Side-chain edits in an antibody Fv modelled against the RimO TRAM domain

The target was the TRAM domain of the ribosomal protein uS12 methylthiotransferase RimO from Aliarcobacter butzleri: ESEVGKTFEVYIDGESEEHEYLLSARKTIWAPSIDGEIYINDNELSEGEQIKFGQIYTVKITELVGDKLLATVIK

The starting Fv, with its heavy (HC) and light (LC) chains each numbered sequentially, was: VH: EVQLVESGGGLVQPGGSLRLSCAASGFTYSKLDSHWVRQAPGKGLEWVAYIRSGGSTTYYADSVKGRFTISADTSKNTAYLQMNSLRAEDTAVYYCARGLSSDQYGYFAYWGQGTLVTVSS VL: DIQMTQSPSSLSASVGDRVTITCRASQSIDDDLAWYQQKPGKAPKLLIYSASYLRSGVPSRFSGSRSGTDFTLTISSLQPEDFATYYCQQYDSWPLTFGQGTKVEIK

A model of the two together, with the target as the first chain:
């Protein structure tokens, strides 16, 4: 899938069960369908801002590895 | 399985230099972020330094600014702490540590075993 | 720099006791506070983050709470493996700072 570079609204759930040190995310019900599981591995948030679990963020897909989508939190 | 391993500790004279290494393994798909936290014998914990995303952002405790330099080699998944102008009060076990994720980096979910630095005549 | 003041500096308790440790920040730190357990010769272990969130794998007898700039770690029923030194740590601003520690000893 050519999802790299696209942005989505996601819930960030917390620690990933499969990949320690990554955060797990799910797209909102209003977001376009995408193939693959979304993992958060970076952010462009302001200095000192922390991601709060269970909240909605806009992420940009930066890489596809197998069936996994790596994403950076933009806002 | 994730792992952090410190190395490079030892005995050094005041005014001397030492370089610590923190090798990371098992942190698949993550960016290299690393903290150093130290603990003097019988004392509490003191945060020392942080490097984010392989070197784009660094922070230091005032007690080490100008003397210590944190750096990273992302191709080796290794962070370094270059310690110059060492003083007796730098004697401590030095831990490398990482947050819960690269996006949760102000607190320390993963720790190495520590490496002892002794600064003594 | 934000100073974190822990109390008590040590306490003695028996297995089964409810143990409460407090940590006061010198200024507002929102919920940006973590708690650690450290046993002799070992690295610290994260227990609580964001003042009240339990790290995955930490027993539910541990809990954290906040009232203004006062933060509390509670162990509801002390177990033999809980005898250790506990540290709080703020991450609201740089430099990151720890409390001085609270040693929990067997009575």
């Amino acid at each position: 899938e050519s999802e790299v570079g696209k942005t989505f609204e996601v819930y960030i759930d917390g620690e990933s069960e499969e990949h320690e040190y990554l955060l797990s995310a799910r797209k909102t019900i209003w977001a376009p369908s995408i193939d693959g599981e979304i993992y958060i591995n970076d952010n462009e948030l302001s200095e000192g801002e922390q991601i709060k679990f269970g909240q909605i963020y806009t992420v940009k897909i930066t890489e596809l590895v197998g069936d996994k989508l790596l994403a950076t939190v933009i806002k | 399985e994730v792992q952090l391993v410190e190395s490079g500790g030892g005995l050094v004279q005041p005014g001397g230099s030492l370089r610590l290494s923190c090798a990371a393994s098992g942190f698949t798909y993550s960016k290299l972020d690393s903290h150093w936290v130290r603990q003097a014998p019988g004392k509490g914990l003191e945060w020392v330094a942080y490097i984010r995303s392989g070197g784009s952002t660094t922070y230091y405790a005032d007690s080490v600014k100008g003397r210590f330099t944190i750096s990273a080699d992302t191709s080796k998944n290794t962070a370094y702490l270059q310690m110059n102008s060492l003083r007796a009060e730098d004697t401590a076990v030095y831990y490398c540590a990482r947050g819960l994720s690269s996006d949760q980096y102000g607190y320390f979910a993963y720790w190495g075993q520590g490496t002892l630095v002794t600064v003594s005549s | 720099d934000i100073q974190m003041t822990q109390s008590p500096s040590s306490l003695s308790a028996s297995v089964g006791d409810r143990v409460t440790i407090t940590c006061r920040a010198s200024q507002s730190i929102d919920d940006d506070l973590a708690w650690y357990q450290q046993k002799p010769g070992k690295a610290p272990k994260l227990l609580i983050y964001s003042a009240s969130y339990l790290r995955s794998g930490v027993p539910s007898r541990f809990s954290g709470s906040r009232s203004g700039t006062d933060f509390t770690l509670t162990i509801s029923s002390l177990q033999p493996e809980d005898f250790a030194t506990y540290y709080c740590q703020q991450y609201d601003s740089w430099p990151l700072t720890f409390g001085q520690g609270t040693k929990v000893e067997i009575k």

All structures and binding effects were evaluated by computer modelling, not by experiment.

The first variant combined HC F27Y/Y105D with LC Y49S. HC Phe27 lay against target Tyr21, HC Tyr105 grazed target Gly48, Glu49 and Gln50, and LC Tyr49 rested on target Phe53. With these edits present, the binder's hold was predicted to loosen, and the starting design remained the template, the best design so far. No reliable complex emerged. Losing two aromatic rings or placing a carboxylate near target Glu49 could each have contributed.

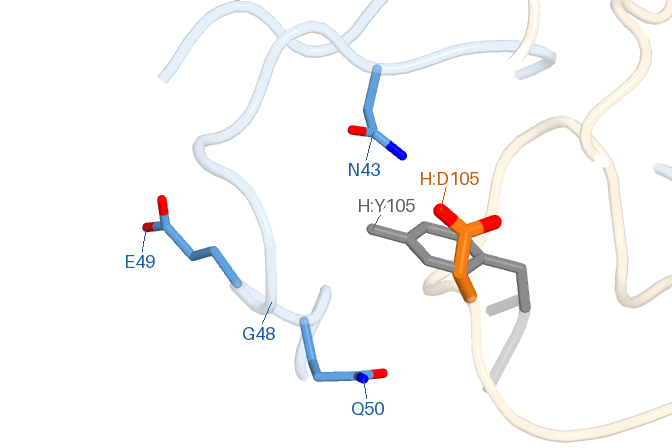
HC Y105D beside target Asn43, Gly48, Glu49 and Gln50, with the old side chain gray, the new one orange and target residues blue. Dashes in these pictures mark polar contacts in a single prediction; some don't hold up in repeat predictions, and the text doesn't count them.

HC T57Y enlarged a CDR-H2 threonine that had no lasting contact with the target. The model indicated little effect on affinity, and the template was unchanged. The tyrosine also found no steady partner, apparently lying out of reach in this pose.

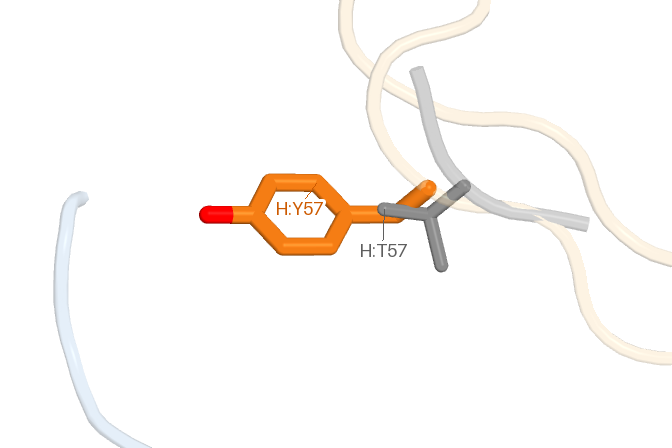
HC T57Y, with no target residue near enough to be drawn.

In HC S30D/R52K, the original serine touched target Tyr21 and the arginine formed a salt bridge with target Asp42. The pair left predicted affinity about as it was and was not kept. HC Asp30 still touched Tyr21, while HC Lys52 retained the bridge and hydrogen-bonded to the backbone of target Asn43. Either positive side chain seemed adequate here.

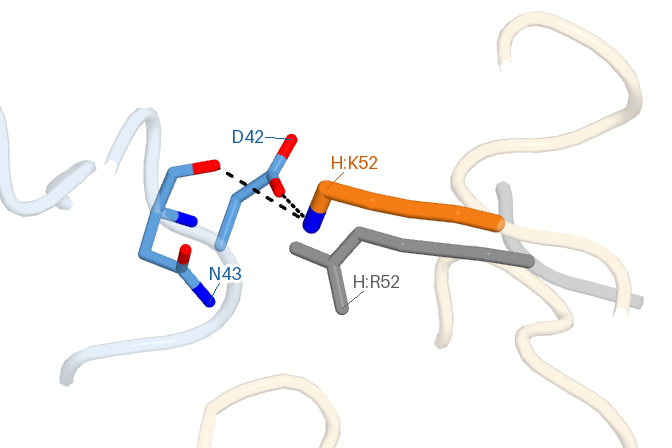
HC R52K with target Asp42 and Asn43.

HC R98A/S101L altered two CDR-H3 residues that lay against target Tyr21, the serine also meeting target Leu23. This variant performed worse than the template in the model and was dropped. Its pose was uncertain. Alanine may have withdrawn support from Tyr21, or leucine may have fitted poorly, but the two effects could not be separated.

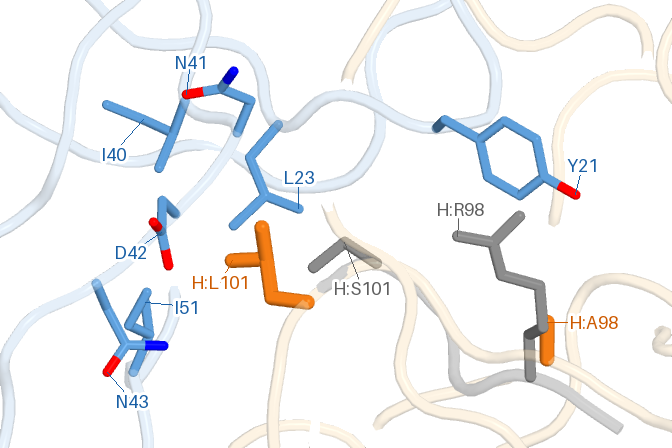
HC R98A/S101L with target Tyr21, Leu23, Ile40, Asn41, Asp42, Asn43 and Ile51.

HC Y59I replaced a CDR-H2 tyrosine that both leaned on target Glu47 and hydrogen-bonded to it. The computed outcome was essentially even, so the tyrosine stayed. Isoleucine only brushed Glu47, suggesting that the hydrogen bond had added little, as is common where water competes for polar groups.

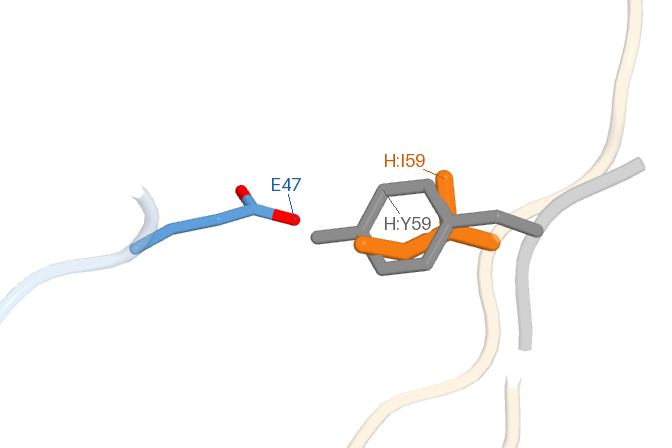
HC Y59I with target Glu47.

HC K31W exchanged a CDR-H1 lysine lying against target Asp42. With tryptophan there, the modelled grip slackened, and the edit was rejected. The variant could not be placed with confidence. A rigid, uncharged indole was probably a poor substitute for a flexible cation beside a carboxylate.

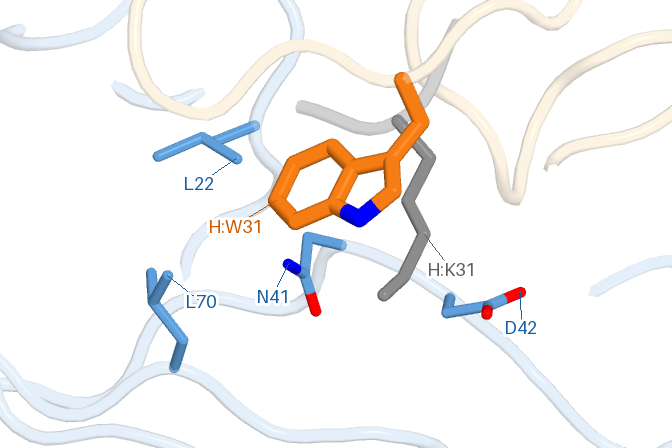
HC K31W with target Leu22, Asn41, Asp42 and Leu70.

LC R55T shortened a CDR-L2 arginine that just reached target Glu15. The prediction showed no clear shift in affinity, and the arginine was retained. Threonine made no persistent contact, so the original encounter was presumably too marginal to matter in this template.

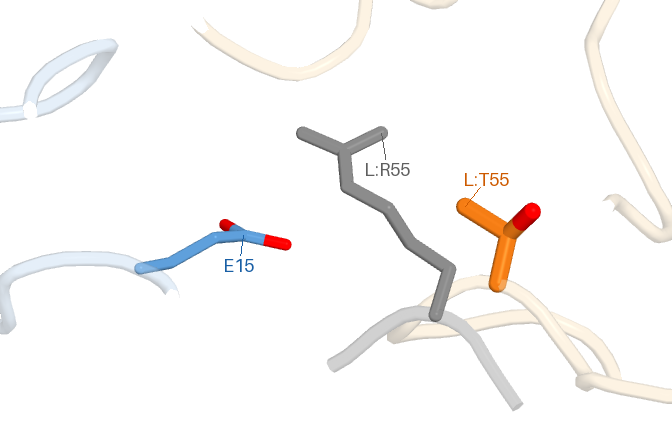
LC R55T with target Glu15.

HC G99D added a side chain to a CDR-H3 glycine that made only glancing contact with target Tyr21. The edit weakened predicted affinity and was discarded. No dependable pose was available to explain this. Aspartate may have crowded the loop, restricted its backbone or brought unwelcome charge toward an acidic surface.

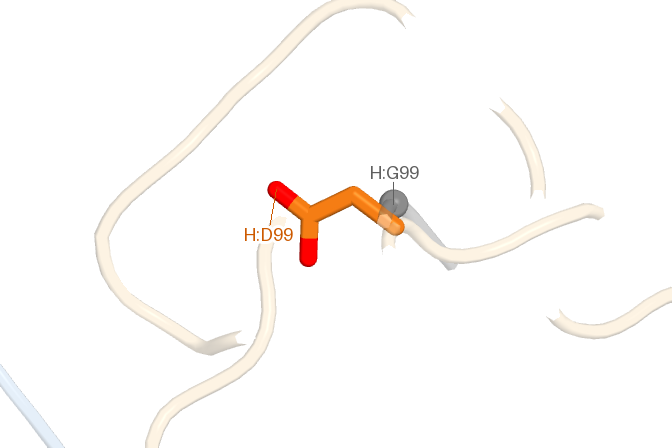
HC G99D, with no target residue near enough to be drawn.

HC S101I/D103N was combined with LC Y91D. HC Ser101 touched target Tyr21 and Leu23. HC Asp103 contacted target Asp42, Asn43 and Ile51 and hydrogen-bonded to the first two, but sat close to the like charge of Asp42. LC Tyr91 rested on target Gln50. The variant performed far better than the template in the model and replaced it.

HC Ile101 now spanned target Leu22, Leu23, Ile40, Asn41 and Asp42. HC Asn103 hydrogen-bonded to Asp42 and, through a backbone bond, to Asn43, while LC Asp91 had no stable partner. Neighbours shifted too: HC Ser102 gained a backbone hydrogen bond to target Tyr21, and HC Gln104 left Leu23 and met Gln50. Covering a nonpolar patch and exchanging charge repulsion for a hydrogen bond were both plausible causes, though no edit was tested alone.

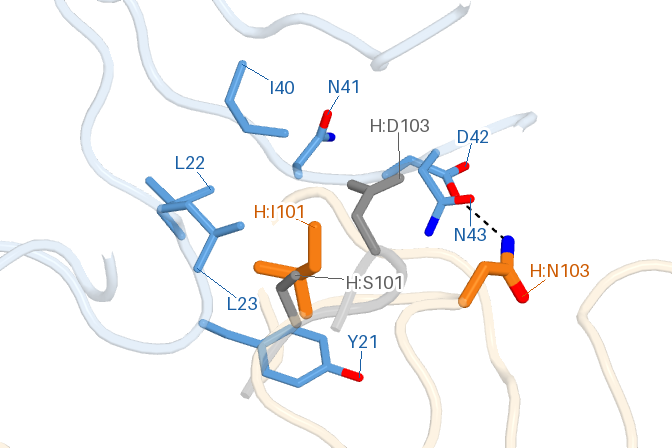
HC S101I/D103N with target Tyr21, Leu22, Leu23, Ile40, Asn41, Asp42 and Asn43, the old binder laid onto the new pose.

In HC Y29L/D33F, the original CDR-H1 tyrosine lay on target Val65 and Leu70 and made a backbone hydrogen bond with target Asn41, while the aspartate skimmed target Tyr21. The computed result was a large loss, and both edits were abandoned. The model found no convincing arrangement. Leucine may have covered the nonpolar pair less well than a broad ring, or phenylalanine may have crowded its neighbours.

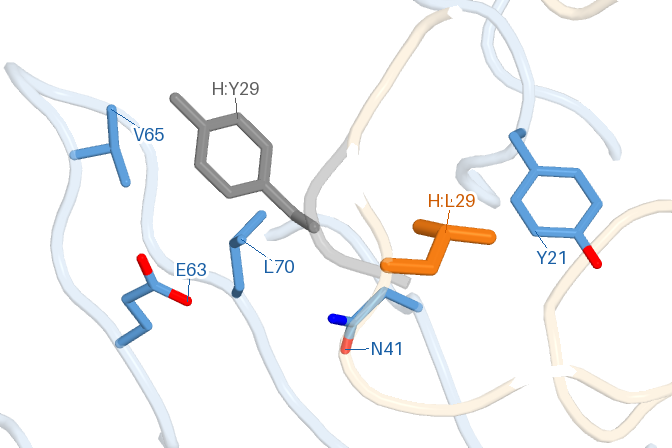
HC Y29L with target Tyr21, Asn41, Glu63, Val65 and Leu70, the variant laid onto the earlier design's pose.

HC T57Y was tried again on the current template, where the threonine still lacked a steady partner. With the edit in place, the hold was predicted to tighten, and this variant became the template. The ring now lay against target Glu47. The intervening edits had probably shifted the pose enough to bring the glutamate within reach, so that a previously neutral substitution became useful.

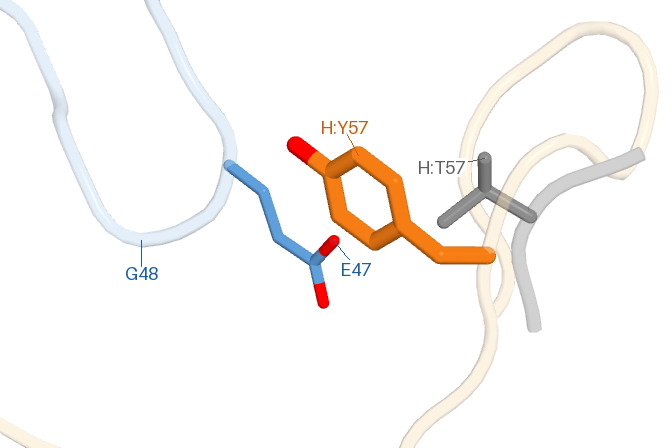
HC T57Y with target Glu47 and Gly48.

HC Y105H/Y107P replaced two CDR-H3 tyrosines. The first lay against target Gln50 and hydrogen-bonded to the backbone of target Gly48, and the second rested on target Phe53. The model pointed to a gain in affinity, and both edits were carried forward. HC His105 stayed against Gln50, and both it and HC Gly106 formed backbone hydrogen bonds with that residue. HC Pro107 made no steady contact, and LC Ser56 lost a bond to target Glu15. Proline may have favored a loop shape suited to the new bonds, but its share was not isolated.

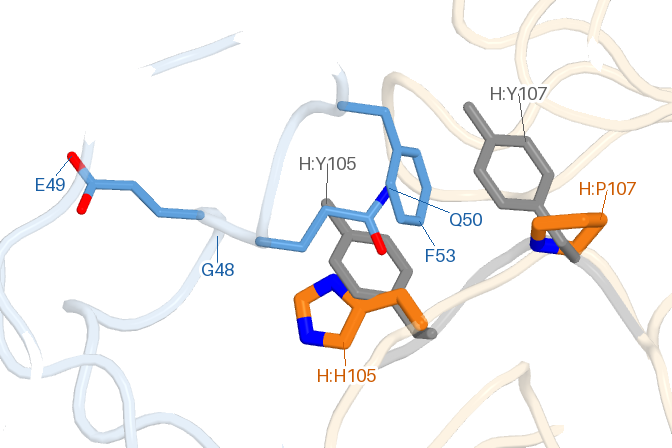
HC Y105H/Y107P with target Gly48, Glu49, Gln50 and Phe53.

HC Q104A truncated a glutamine that nestled against target Gln50 and Ile51, hydrogen-bonding to the former and to the backbone of the latter. The edit sharply weakened predicted affinity and was rejected. No trustworthy pose remained. As a single edit, it suggested that the glutamine was an anchor whose reach and amide a methyl group could not replace.

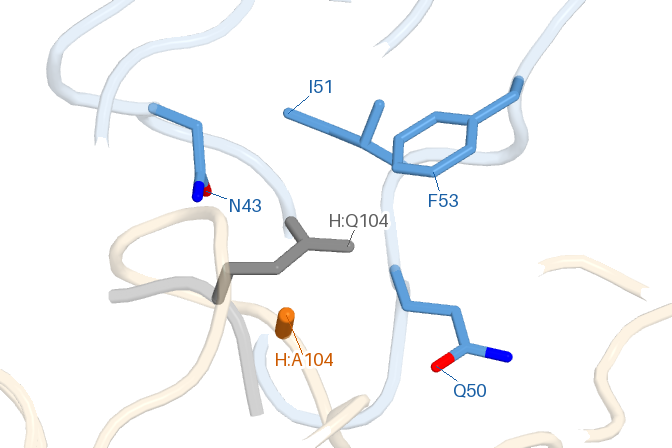
HC Q104A with target Asn43, Gln50, Ile51 and Phe53.

HC S102T was paired with LC Y53I. The serine made a backbone hydrogen bond with target Tyr21, and the tyrosine touched target Phe53. The modelled variant performed on par with the template and was not adopted. Threonine kept the bond and also met target Asp42, while isoleucine still reached Phe53. Preserving both original contacts probably accounted for the tolerance.

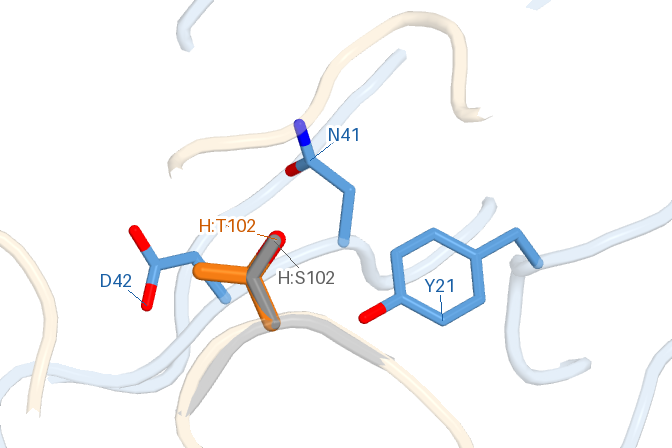
HC S102T with target Tyr21, Asn41 and Asp42.

HC I101V removed one carbon from a side chain that contacted target Tyr21, Leu22, Leu23, Ile40, Asn41 and Asp42. The computed outcome was neither gain nor loss, and isoleucine stayed. Valine touched only Leu23 and Asn41, but HC Lys31 picked up contact with Asp42 and HC Asp33 bonded to Tyr21. Either these shifts compensated, or isoleucine's wider coverage was dispensable.

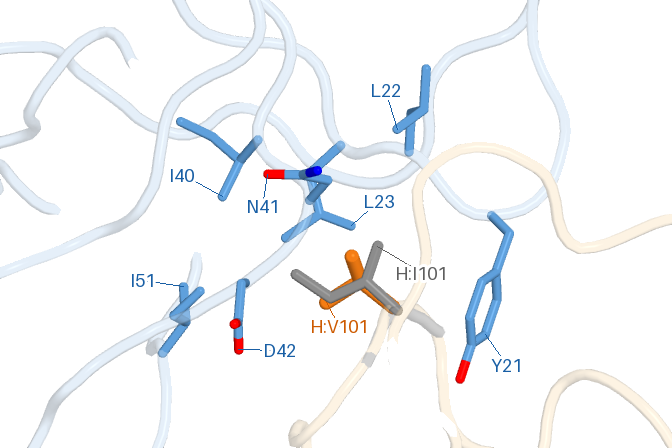
HC I101V with target Tyr21, Leu22, Leu23, Ile40, Asn41, Asp42 and Ile51.

HC Y57F was joined with LC Y49L. HC Tyr57 lay against target Glu47, while the framework residue LC Tyr49 covered target Gly14, Glu15 and Phe53 and hydrogen-bonded to the Glu15 backbone. With both edits present, the predicted hold loosened, and the template stood. HC Phe57 still met Glu47, although HC Tyr59 lost it, and LC Leu49 reached only Phe53. The lost coverage and hydrogen bond at LC position 49 offered a likely explanation, but an effect of Y57F could not be excluded.

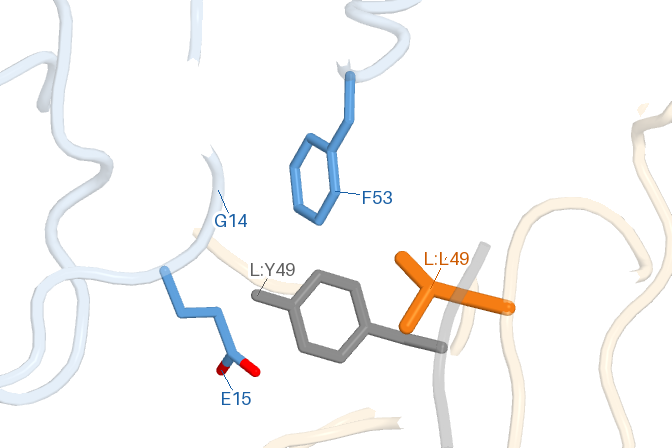
LC Y49L with target Gly14, Glu15 and Phe53.

The best design overall carried HC T57Y/S101I/D103N/Y105H/Y107P and LC Y91D. It had a confidently modelled interface and was predicted to bind far better than the starting Fv: VH: EVQLVESGGGLVQPGGSLRLSCAASGFTYSKLDSHWVRQAPGKGLEWVAYIRSGGSYTYYADSVKGRFTISADTSKNTAYLQMNSLRAEDTAVYYCARGLISNQHGPFAYWGQGTLVTVSS VL: DIQMTQSPSSLSASVGDRVTITCRASQSIDDDLAWYQQKPGKAPKLLIYSASYLRSGVPSRFSGSRSGTDFTLTISSLQPEDFATYYCQQDDSWPLTFGQGTKVEIK

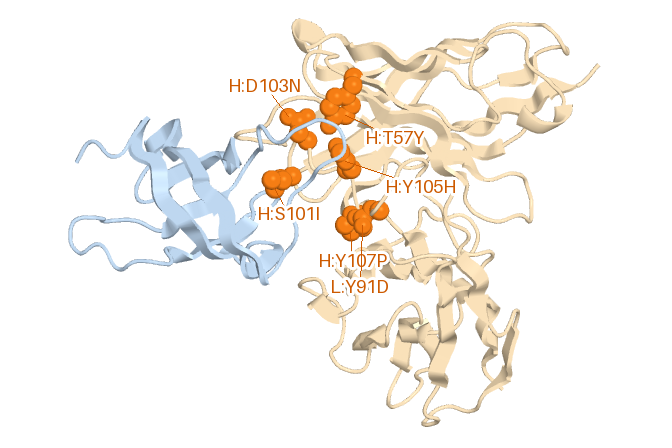
The whole final complex, with the target pale blue, the binder pale orange and side chains that differ from the start as orange spheres.

The predictions favored an interface centred on CDR-H3. They preferred a branched nonpolar residue, isoleucine or valine, at HC 101 over target Leu23, and a neutral amide at HC 103 beside target Asp42. Glutamine at HC 104 and backbone bonds from HC His105 and Gly106, next to HC Pro107, held target Gln50 and Ile51. Around this core, the favored design placed tyrosines at HC 29 over target Val65 and Leu70, at HC 57 against target Glu47, and at LC 49 across target Glu15 and Phe53. HC Phe27 and Arg98 flanked target Tyr21. Complementary charges completed the final model: HC Lys31 with target Asp42, LC Arg55 with target Glu15, and LC Asp30, Asp32 and Asp92 with target Lys52.

HC 30, 52, 59 and 102 and LC 53 and 55 tolerated the substitutions tried in their respective templates. The predictions argued most directly against shortening HC Gln104, putting aspartate at HC Gly99 or replacing HC Lys31 with a bulky aromatic. With less certainty, because the edits came in groups, they also disfavored an acid facing target Asp42 and the loss of the rings of HC Tyr29 and LC Tyr49.